Client: How does an antibody grip a mostly helical surface where acidic and basic side chains crowd around small hydrophobic patches? My target is a Dabb family protein from a Euzebyales bacterium.

Target: MLWHIVRFRFPPGVDDGDRQALEASLRSLAGRVPTLRFLRVARSLDEPHVTGLLTGFDDAAGLATYRDHPDHLPVASRAGELCREITRLDLVTDDPPDALPPTD

Starting antibody Fv: VH: QVQLLESGAVLARPGTSVKISCKASGFAYDLKNIHWVKQRPGQGLEWIGGNYGHRGKKMYDPKFQGRVTITADTSTSTVFMELSSLRSEDTAVYYCARLRSFQFAYWGQGTLVTVSS VL: DIQMTQSPSSLSASVGDRVTITCKASQDIIIFLSWYQQKPEKAPKSLIYYATKLQDGVPSRFSGSGSGTDYTLTISSLQPEDFATYYCLQDYNLLRTFGGGTKVEIK

Here is the predicted structure of the unmutated complex.
Amino acid sequence: MLWHIVRFRFPPGVDDGDRQALEASLRSLAGRVPTLRFLRVARSLDEPHVTGLLTGFDDAAGLATYRDHPDHLPVASRAGELCREITRLDLVTDDPPDALPPTD
Amino acid sequence: QVQLLESGAVLARPGTSVKISCKASGFAYDLKNIHWVKQRPGQGLEWIGGNYGHRGKKMYDPKFQGRVTITADTSTSTVFMELSSLRSEDTAVYYCARLRSFQFAYWGQGTLVTVSS
Amino acid sequence: DIQMTQSPSSLSASVGDRVTITCKASQDIIIFLSWYQQKPEKAPKSLIYYATKLQDGVPSRFSGSGSGTDYTLTISSLQPEDFATYYCLQDYNLLRTFGGGTKVEIK
């Protein structure tokens, strides 16, 4: 499994409606990108202005399909407009894709 | 308060170019979020183009691609729209508008461009 | 390219009437729809964004509903200042598109 983990940091005082709109955009990718095996969007426990995205793919080709997907570009654009910082961590593990709960 | 002040009305001939301006003032000076909207007399609103994400790239409606250029001068807080190869159907009011929360929250007063032979 | 079909194109109503205006998107736009009011010779004014959120200073008689492809603007009790043209806008993708507009006229 290739895990693509993204940390979205909003400015303090961000409108919660704007934050919820980005989170809805992120969740919508699950039904639109065929190579997504796993997707979760959740808010950080320790950082009140951080939203996390956890995505899983079979391999780097699957991640590339996600990054190049036409529905991903508007989501990336929204993140760039709303967030102060976006950081990512890509990990490879031996976990099989079918061992995980389905994408929300 | 954010205010958008557009340049004055223009009379132009077919085949020429026009460049109109939109000066931003108030709390926000983020010129990357200024878009342009066309309205022909008695017609609806039509998006022309604007900034794309936080990188300052431009996106244009295909109907205007190759004829419209949006630029900015941050030293004067002014955005420009240049429309070339003018046609009679380019006769319209041109609004600048500021995108915020993925909607046009603030609008200029409009610039009338008249293209006459 | 996302097409926005707004209906009706015009309607006649009296003060106090409940007015509904619809926009249908050619694809799922989630919640990225906004509504604008335009009076003659004036710039548009933002009313509603994110399909349901009322812009500051807009009277509570205005409300928005819908998700996915089908969206509605409602004026619960029409006032004299509400006679105007109304537009929806999708901002789901980078090629923004307006609906064709709805002119609300005095009956």
């Amino acid at each position: 499994m290739l895990w693509h983990i993204v940390r979205f940091r909003f400015p303090p005082g961000v409108d919660d409606g704007d934050r919820q709109a980005l989170e809805a955009s992120l969740r919508s990718l699950a039904g639109r990108v065929p190579t997504l095996r796993f997707l979760r969007v959740a808010r950080s426990l320790d950082e009140p202005h951080v939203t996390g995205l956890l995505t899983g793919f079979d391999d780097a080709a699957g991640l590339a399909t996600y990054r190049d997907h036409p529905d991903h570009l508007p989501v990336a654009s929204r993140a760039g407009e709303l967030c102060r910082e976006i950081t990512r961590l890509d990990l490879v593990t031996d976990d099989p894709p079918d061992a995980l709960p389905p994408t929300d | 308060q954010v205010q958008l002040l557009e340049s004055g009305a223009v009379l132009a001939r077919p085949g020429t170019s026009v460049k109109i301006s939109c000066k931003a003032s108030g709390f926000a000076y983020d010129l990357k979020n200024i878009h342009w909207v066309k309205q022909r007399p008695g017609q609806g609103l039509e998006w022309i183009g604007g900034n794309y994400g936080h990188r300052g790239k431009k996106m244009y409606d295909p109907k205007f691609q190759g004829r419209v250029t949006i630029t900015a001068d941050t030293s004067t807080s002014t955005v420009f729209m240049e429309l070339s190869s003018l046609r009679s159907e380019d006769t319209a009011v041109y609004y600048c508008a500021r995108l915020r929360s993925f909607q046009f929250a603030y609008w200029g007063q409009g610039t009338l461009v008249t293209v006459s032979s | 390219d996302i097409q926005m079909t707004q209906s009706p194109s015009s309607l006649s109503a009296s003060v106090g009437d409940r007015v509904t205006i619809t926009c249908k998107a050619s694809q799922d736009i989630i919640i990225f729809l906004s509504w604008y009011q335009q009076k003659p010779e004036k710039a548009p004014k933002s009313l509603i964004y994110y399909a349901t959120k009322l812009q500051d200073g807009v009277p509570s008689r205005f409300s928005g509903s819908g998700s996915g492809t089908d969206y509605t603007l409602t004026i619960s009790s029409l006032q004299p200042e509400d006679f105007a043209t109304y537009y929806c806008l999708q901002d789901y993708n980078l090629l923004r598109t307006f609906g064709g507009g709805t002119k609300v006229e005095i009956k």

Consultant: It has to pair charges while covering those patches. Every structure and effect here comes from a computed prediction, not a measurement. Numbering is sequential along each chain, and residues without a heavy-chain or light-chain label are the target's.

Client: Is heavy-chain Arg100Lys/Ser101His expected to make the binder stickier? In CDR-H3, the arginine has no steady contact and the serine hydrogen-bonds to Asp18.

Consultant: Yes, it is predicted to be stickier, and both changes stay. The lysine makes no steady contact, while the histidine keeps the bond and reaches Asp15. Light-chain Asp91 also gains a salt bridge to Arg78. Wider coverage may help, though neither change is isolated.

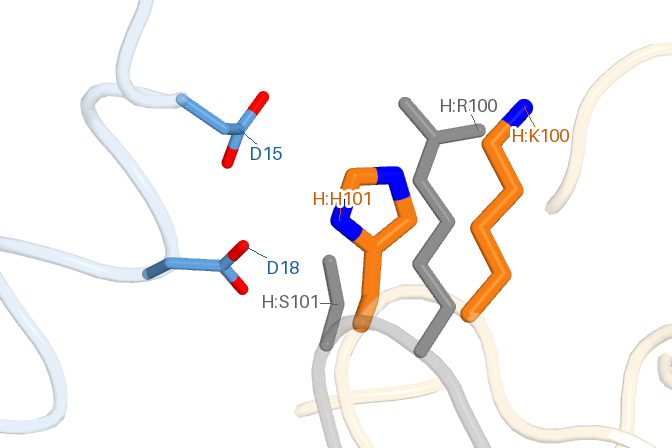
Heavy-chain Ser101His/Arg100Lys near Asp15 and Asp18, with old side chains gray, new ones orange and target residues blue. Each close-up shows one of several predicted models, with close polar atoms joined by dashes; a bond that most other predictions lack is treated as absent in the text.

Client: Before I order heavy-chain Gly53Tyr/His54Asp/His101Ser with light-chain Asp91Ser, does it hurt predicted binding? The glycine grazes Ser77 and Glu81, the histidines meet Gly80/Glu81 and Asp15/Asp18 respectively, and the aspartate pairs with Arg78.

Consultant: No, it is predicted to be essentially neutral, so we keep the previous design. The tyrosine rests on Ser77, perhaps offsetting the lost Gly80 contact and Arg78 salt bridge.

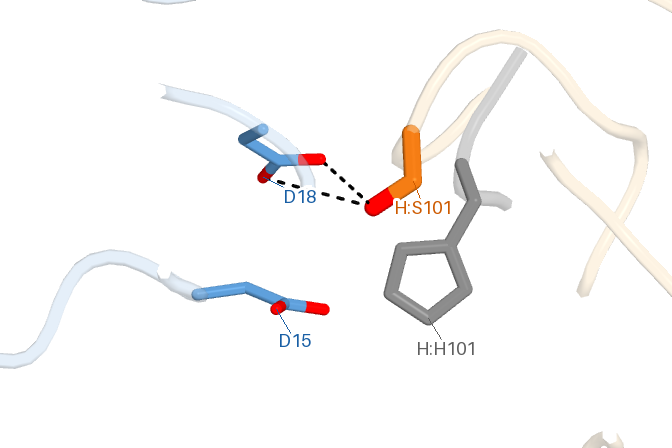
Heavy-chain His101Ser beside Asp15 and Asp18.

Client: Would light-chain Asp28Asn/Phe32Met/Asp91Glu/Tyr92Trp be a step backward? The aspartates pair with Arg32 and Arg78, the phenylalanine covers Ala21, Ser25 and Arg78, and the tyrosine hydrogen-bonds to Arg32 and Asp71.

Consultant: Yes, predicted binding worsens. Tryptophan packs broadly, but probably cannot make up for losing both salt bridges and the tyrosine's hydrogen bonds.

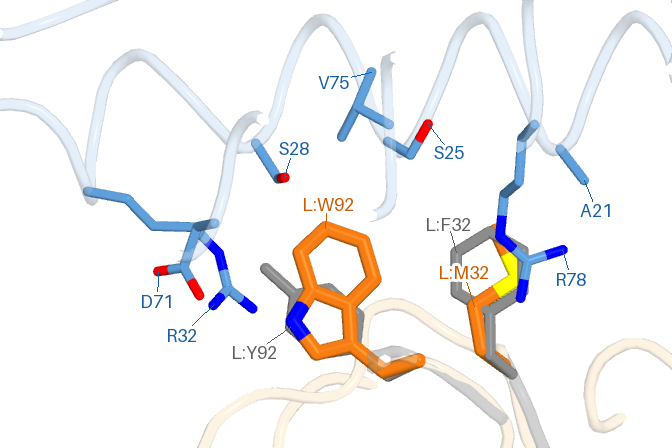
Light-chain Tyr92Trp/Phe32Met near Ala21, Arg32, Asp71 and Arg78.

Client: Is heavy-chain His101Tyr/Phe102Lys with light-chain Tyr92Gln/Leu94Glu predicted to bind more tightly than the best design so far? The old residues touch Asp15/Asp18, Arg78/Glu81/Leu82, Arg32/Asp71 and Leu73, respectively.

Consultant: No, far less tightly in the prediction, with no reliable placement. Putting charges where hydrophobic side chains met leucines is a plausible cause.

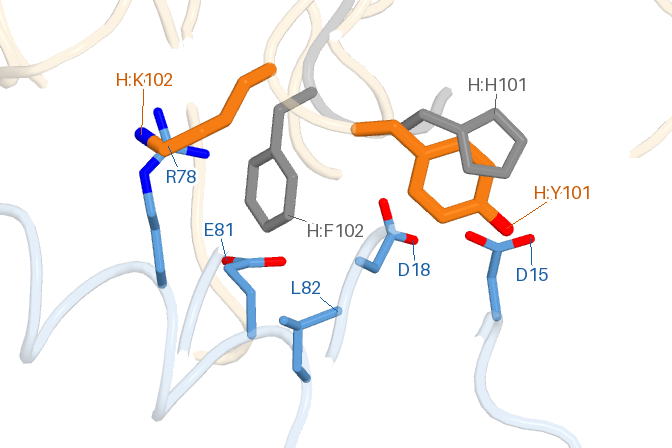
Heavy-chain His101Tyr/Phe102Lys on the earlier pose, near Asp18, Arg78 and Leu82.

Client: After light-chain Asp91Gln/Leu94Ser, does computed binding go down? These CDR-L3 residues pair with Arg78 and lean on Leu73.

Consultant: Yes, predicted binding goes down. Neutral glutamine keeps only a backbone hydrogen bond, serine hardly reaches Leu73, and light-chain Asp28 loses its Arg32 salt bridge. Those losses probably add up.

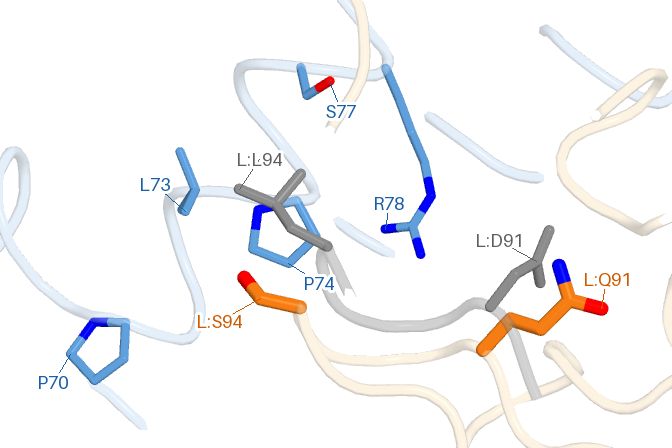
Light-chain Leu94Ser/Asp91Gln near Leu73 and Arg78.

Client: Does heavy-chain Tyr52Phe/Phe102Leu with light-chain Phe32Tyr/Tyr50Trp impair modelled binding? The first tyrosine brushes Ser77, both phenylalanines touch Arg78, and the second tyrosine covers Gly17 and Ala21 and hydrogen-bonds to Asp18.

Consultant: Yes, predicted binding is severely impaired, and the docking becomes uncertain. These conservative swaps may disturb a close aromatic fit.

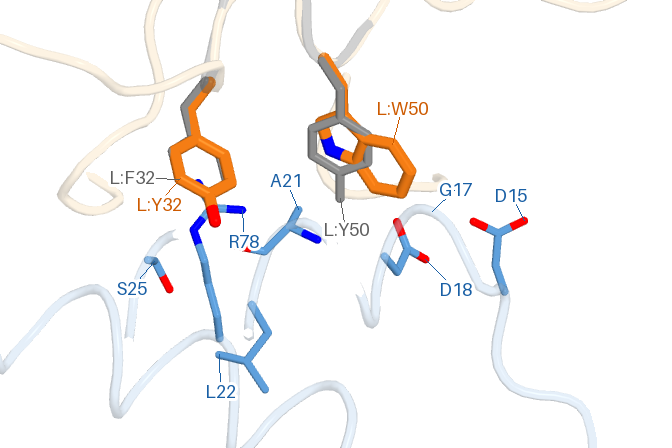
Light-chain Tyr50Trp/Phe32Tyr on the earlier pose, near Asp18, Ala21 and Arg78.

Client: Is heavy-chain Phe102Leu with light-chain Asp28Ser expected to be stickier? The ring lies against Arg78, Glu81 and Leu82, and the aspartate pairs with Arg32.

Consultant: No, it is predicted to be much less sticky. Leucine keeps the same neighbours, but serine lets go of Arg32, and the Arg78 salt bridge also disappears. Lost charge pairing or the missing flat ring could be responsible.

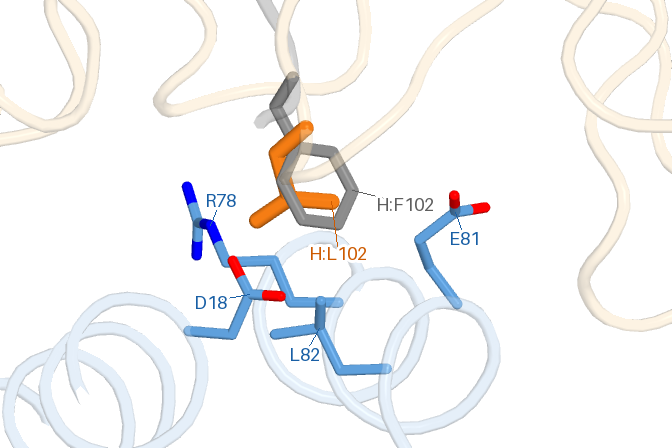
Heavy-chain Phe102Leu among Asp18, Arg78, Glu81 and Leu82.

Client: Before I order heavy-chain Gly53Lys/Phe102Glu with light-chain Tyr92Leu/Asn93Phe, is it expected to hurt binding? The glycine and asparagine skim Ser77/Glu81 and Pro74, while the rings engage Arg78/Leu82 and Arg32/Asp71.

Consultant: Yes, predicted binding suffers badly, leaving no trustworthy pose. Glutamate may sit poorly beside Glu81 and Leu82, and leucine cannot replace the tyrosine's hydrogen bonds.

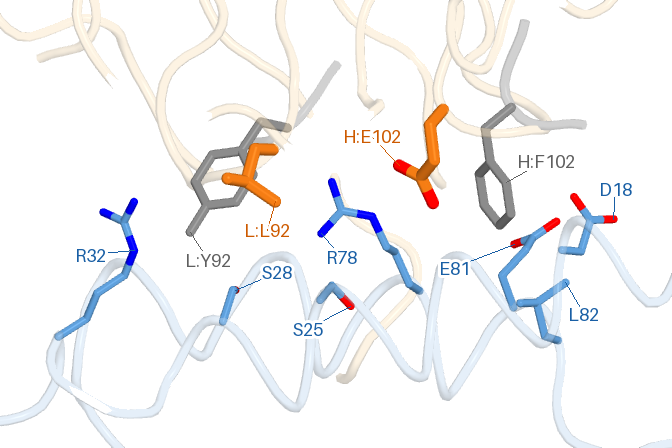
Light-chain Tyr92Leu and heavy-chain Phe102Glu near Arg32, Arg78, Glu81 and Leu82.

Client: Is light-chain Phe32Asp/Tyr50Lys/Tyr92Ile/Asn93Asp a step backward? The three rings cover Ala21/Arg78, Asp18/Ala21 and Arg32/Asp71, and the asparagine grazes Pro74.

Consultant: Yes, a long step back in predicted binding, with no settled placement. Complementary charges apparently cannot stand in for so much aromatic packing.

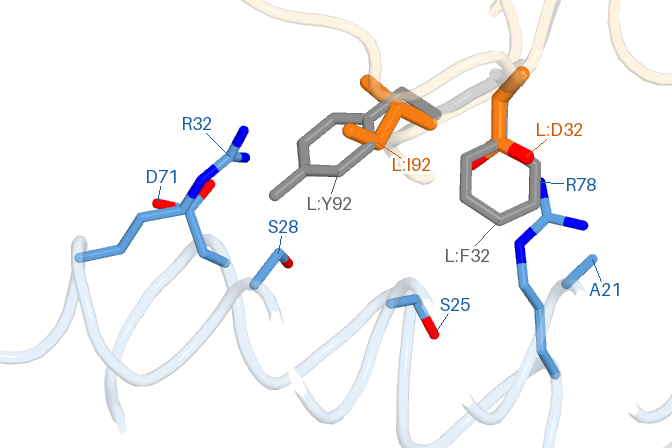
Light-chain Tyr92Ile/Phe32Asp on the earlier pose, near Ala21, Arg32 and Arg78.

Client: Is heavy-chain Lys32Trp with light-chain Tyr50Phe/Asn93Ile/Leu94Tyr expected to bind more tightly? The lysine and asparagine brush Glu81 and Pro74, the tyrosine bonds to Asp18, and the leucine touches Leu73.

Consultant: No, it is modelled as far weaker, without dependable docking. Phenylalanine lacks the hydroxyl for Asp18, though added bulk elsewhere could matter as much.

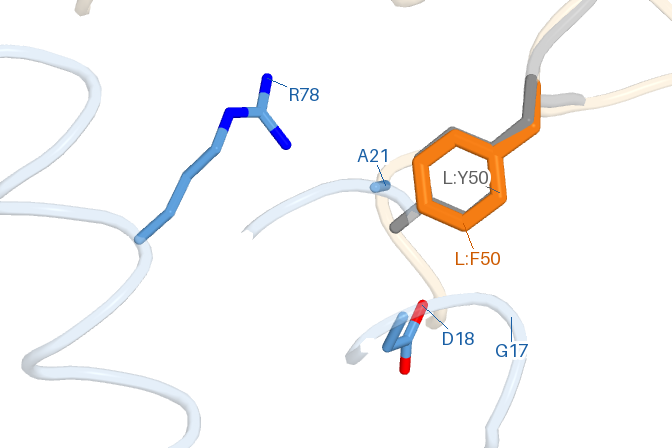
Light-chain Tyr50Phe on the earlier pose, near Gly17, Asp18 and Ala21.

Client: With heavy-chain Gly53Arg/Lys57Phe in CDR-H2, does computed binding go down? The glycine hardly reaches Ser77 and Glu81, and the lysine has no steady partner.

Consultant: No, predicted binding goes up, and both changes are carried forward. Arginine forms a salt bridge with Glu81, which heavy-chain Asn33 now hydrogen-bonds to as well. The phenylalanine makes no steady contact, so engaging that acid is the likelier explanation.

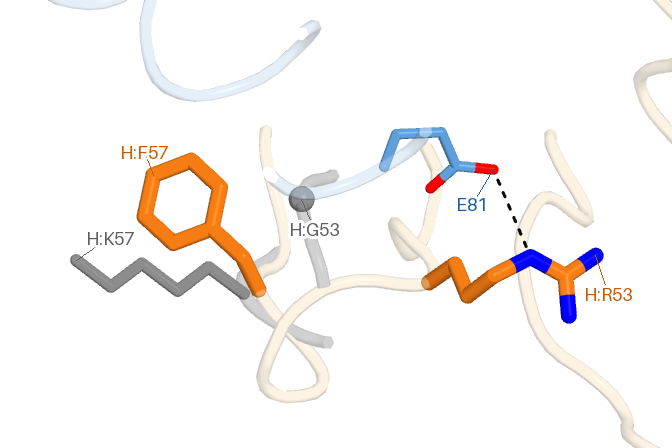
Heavy-chain Gly53Arg/Lys57Phe near Glu81, with the old binder laid onto the new pose.

Client: Does heavy-chain Tyr52Gly with light-chain Asn93Asp impair modelled binding? The tyrosine has no steady contact, and the asparagine skims Pro74.

Consultant: Yes, predicted binding is impaired. The replacements hardly touch the target, yet both newly gained links to Glu81 vanish, which suggests an indirect effect.

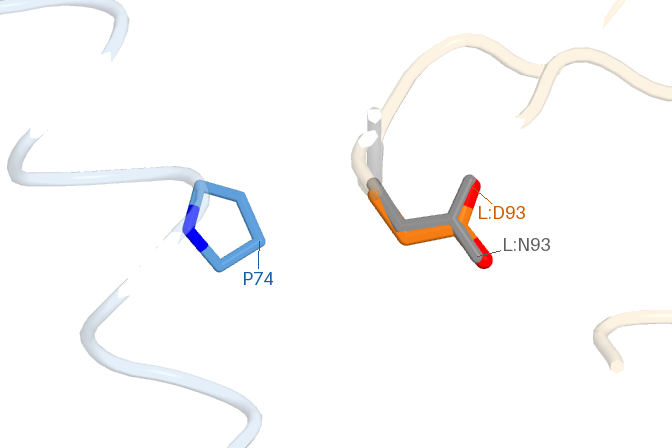
Light-chain Asn93Asp beside Pro74.

Client: Is heavy-chain His54Gln with light-chain Phe32Glu expected to make it stickier? The histidine rests on Gly80, and the phenylalanine on Ala21, Ser25 and Arg78.

Consultant: No, far less sticky by prediction, and the pose is unresolved. Glutamate could pair with Arg78 in principle, but probably substitutes poorly for a ring over Ala21.

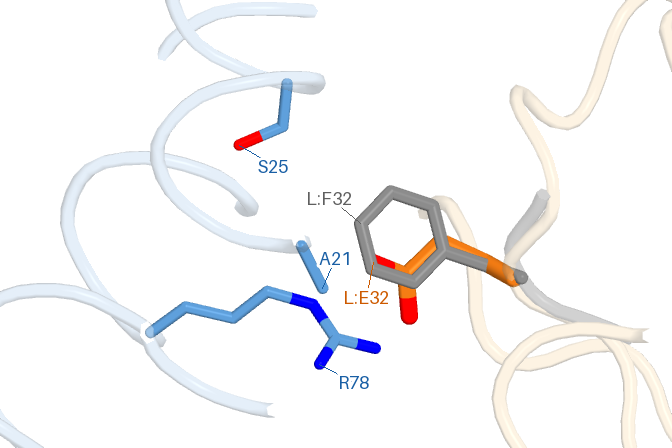
Light-chain Phe32Glu on the earlier pose, near Ala21, Ser25 and Arg78.

Client: Before I order heavy-chain Tyr52Gly/Gln103Ser with light-chain Ile30Gly/Asp91Ser, does it hurt? The heavy-chain pair lacks steady contacts, the isoleucine touches Ser28 and Arg32, and the aspartate pairs with Arg78.

Consultant: No, it is predicted to help, and all four changes stay. The binder shifts, giving up the isoleucine's packing and the aspartate's salt bridge. Heavy-chain Arg53 trades its Glu81 salt bridge for packing on Pro11 and backbone hydrogen bonds with Gly80 and Glu81. Smaller side chains may allow this new seating together, since heavy-chain Tyr52Gly also appeared in a design that lost ground.

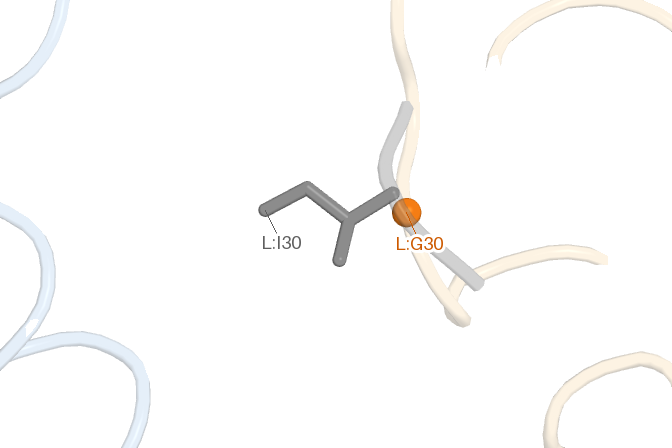
Light-chain Ile30Gly, with the old binder laid onto the new pose and no target residue close enough to draw.

Client: Would light-chain Tyr50Lys/Ser91Thr be a step backward? The tyrosine bonds to Asp18 and covers Ala21, and the serine brushes Arg78.

Consultant: Yes, predicted binding worsens sharply, with no convincing placement. Flexible lysine may replace the ring poorly despite the acid nearby, although the threonine could contribute.

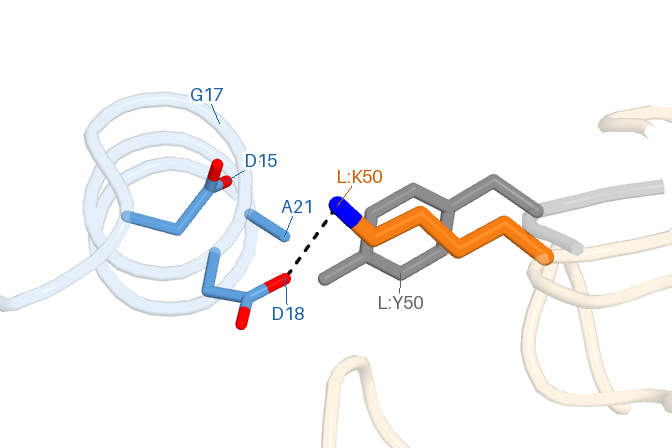
Light-chain Tyr50Lys near Asp15, Asp18 and Ala21.

Client: Is light-chain Ser91Arg/Leu94Tyr predicted to bind more tightly? The old residues only graze Arg78 and Ser77.

Consultant: No, less tightly in the model. Arginine bonds to Ser77 and pairs with Glu81, and tyrosine meets Leu73. However, the new positive charge lies close to Arg78, and heavy-chain Arg53 loses its hydrogen bond to the Leu82 backbone, possibly outweighing the gains.

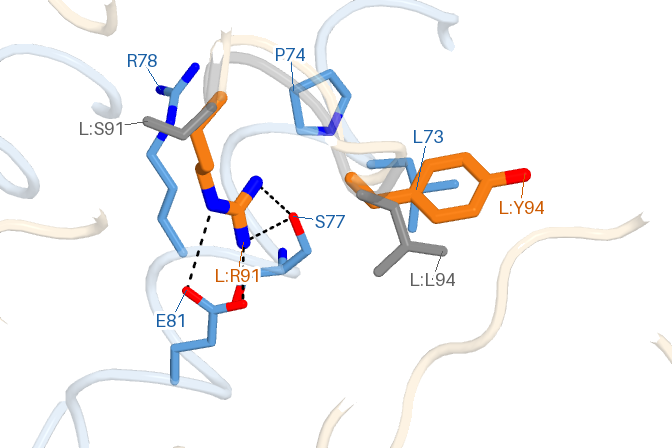
Light-chain Ser91Arg/Leu94Tyr near Leu73, Ser77, Arg78 and Glu81.

Client: After heavy-chain Leu99Ile with light-chain Phe32Val, does computed binding go down? They lie against Glu81 and Arg78, respectively.

Consultant: Yes, predicted binding falls steeply. Valine still touches Arg78, but isoleucine scarcely reaches Glu81, and heavy-chain Arg53 loses its Leu82 hydrogen bond and Arg84 packing. These beta-branched shapes may fit poorly.

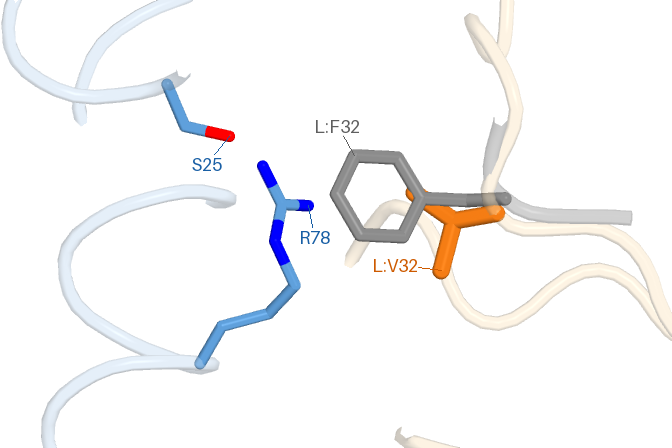
Light-chain Phe32Val near Ser25 and Arg78.

Client: Does heavy-chain His35Phe/Leu99Val with light-chain Tyr50Leu/Arg96Gln impair modelled binding? The histidine grazes Glu81, the leucine packs against it, the arginine pairs with it, and the tyrosine bonds to Asp18.

Consultant: Yes, predicted binding is greatly impaired, and no credible pose emerges. Stripping polar partners from both acids is a likely reason.

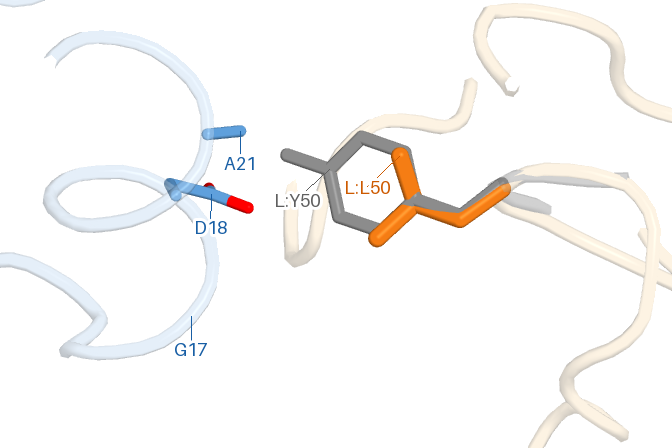
Light-chain Tyr50Leu on the earlier pose, near Gly17, Asp18 and Ala21.

Client: Which design is best overall?

Consultant: The one carrying heavy-chain Tyr52Gly/Gly53Arg/Lys57Phe/Arg100Lys/Ser101His/Gln103Ser and light-chain Ile30Gly/Asp91Ser. It is predicted to bind far better than the start, with a confidently modelled interface.

Its sequence: VH: QVQLLESGAVLARPGTSVKISCKASGFAYDLKNIHWVKQRPGQGLEWIGGNGRHRGFKMYDPKFQGRVTITADTSTSTVFMELSSLRSEDTAVYYCARLKHFSFAYWGQGTLVTVSS VL: DIQMTQSPSSLSASVGDRVTITCKASQDIGIFLSWYQQKPEKAPKSLIYYATKLQDGVPSRFSGSGSGTDYTLTISSLQPEDFATYYCLQSYNLLRTFGGGTKVEIK

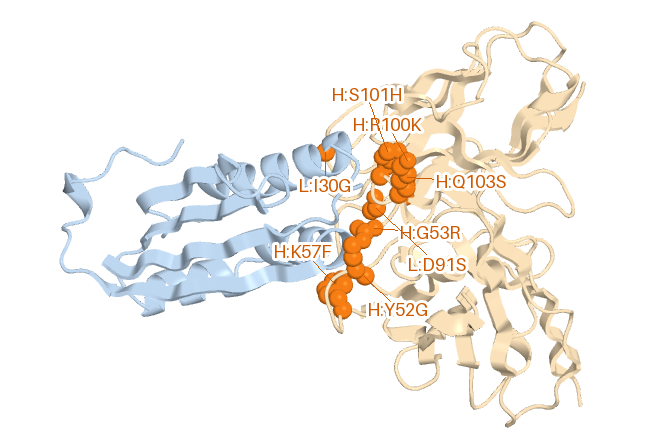
The final complex, with the target pale blue, the binder pale orange and side chains that differ from the start as orange spheres.

Client: So what does this target want?

Consultant: The predictions favor aromatic rings against Arg78, from heavy-chain Phe102 and light-chain Phe32, and hydrogen-bonding rings at Asp18, from heavy-chain His101 and light-chain Tyr50. Light-chain Tyr92 bonds to Arg32 and covers Pro74. Glu81 takes a positive partner, light-chain Arg96, with hydrophobic packing from heavy-chain Phe57, Met59 and Leu99. Heavy-chain Arg53 and His54 bond backbone to backbone along Gly80 to Cys83, in a pose that accompanies small residues at heavy-chain 52 and 103 and light-chain 30 and 91.

They disfavor replacing heavy-chain Phe102 or light-chain Phe32, Tyr50 or Tyr92, crowding Arg78 with positive charge, and leaving Asp18 or Glu81 without polar partners. Because the changes always came in groups, each preference remains an inference.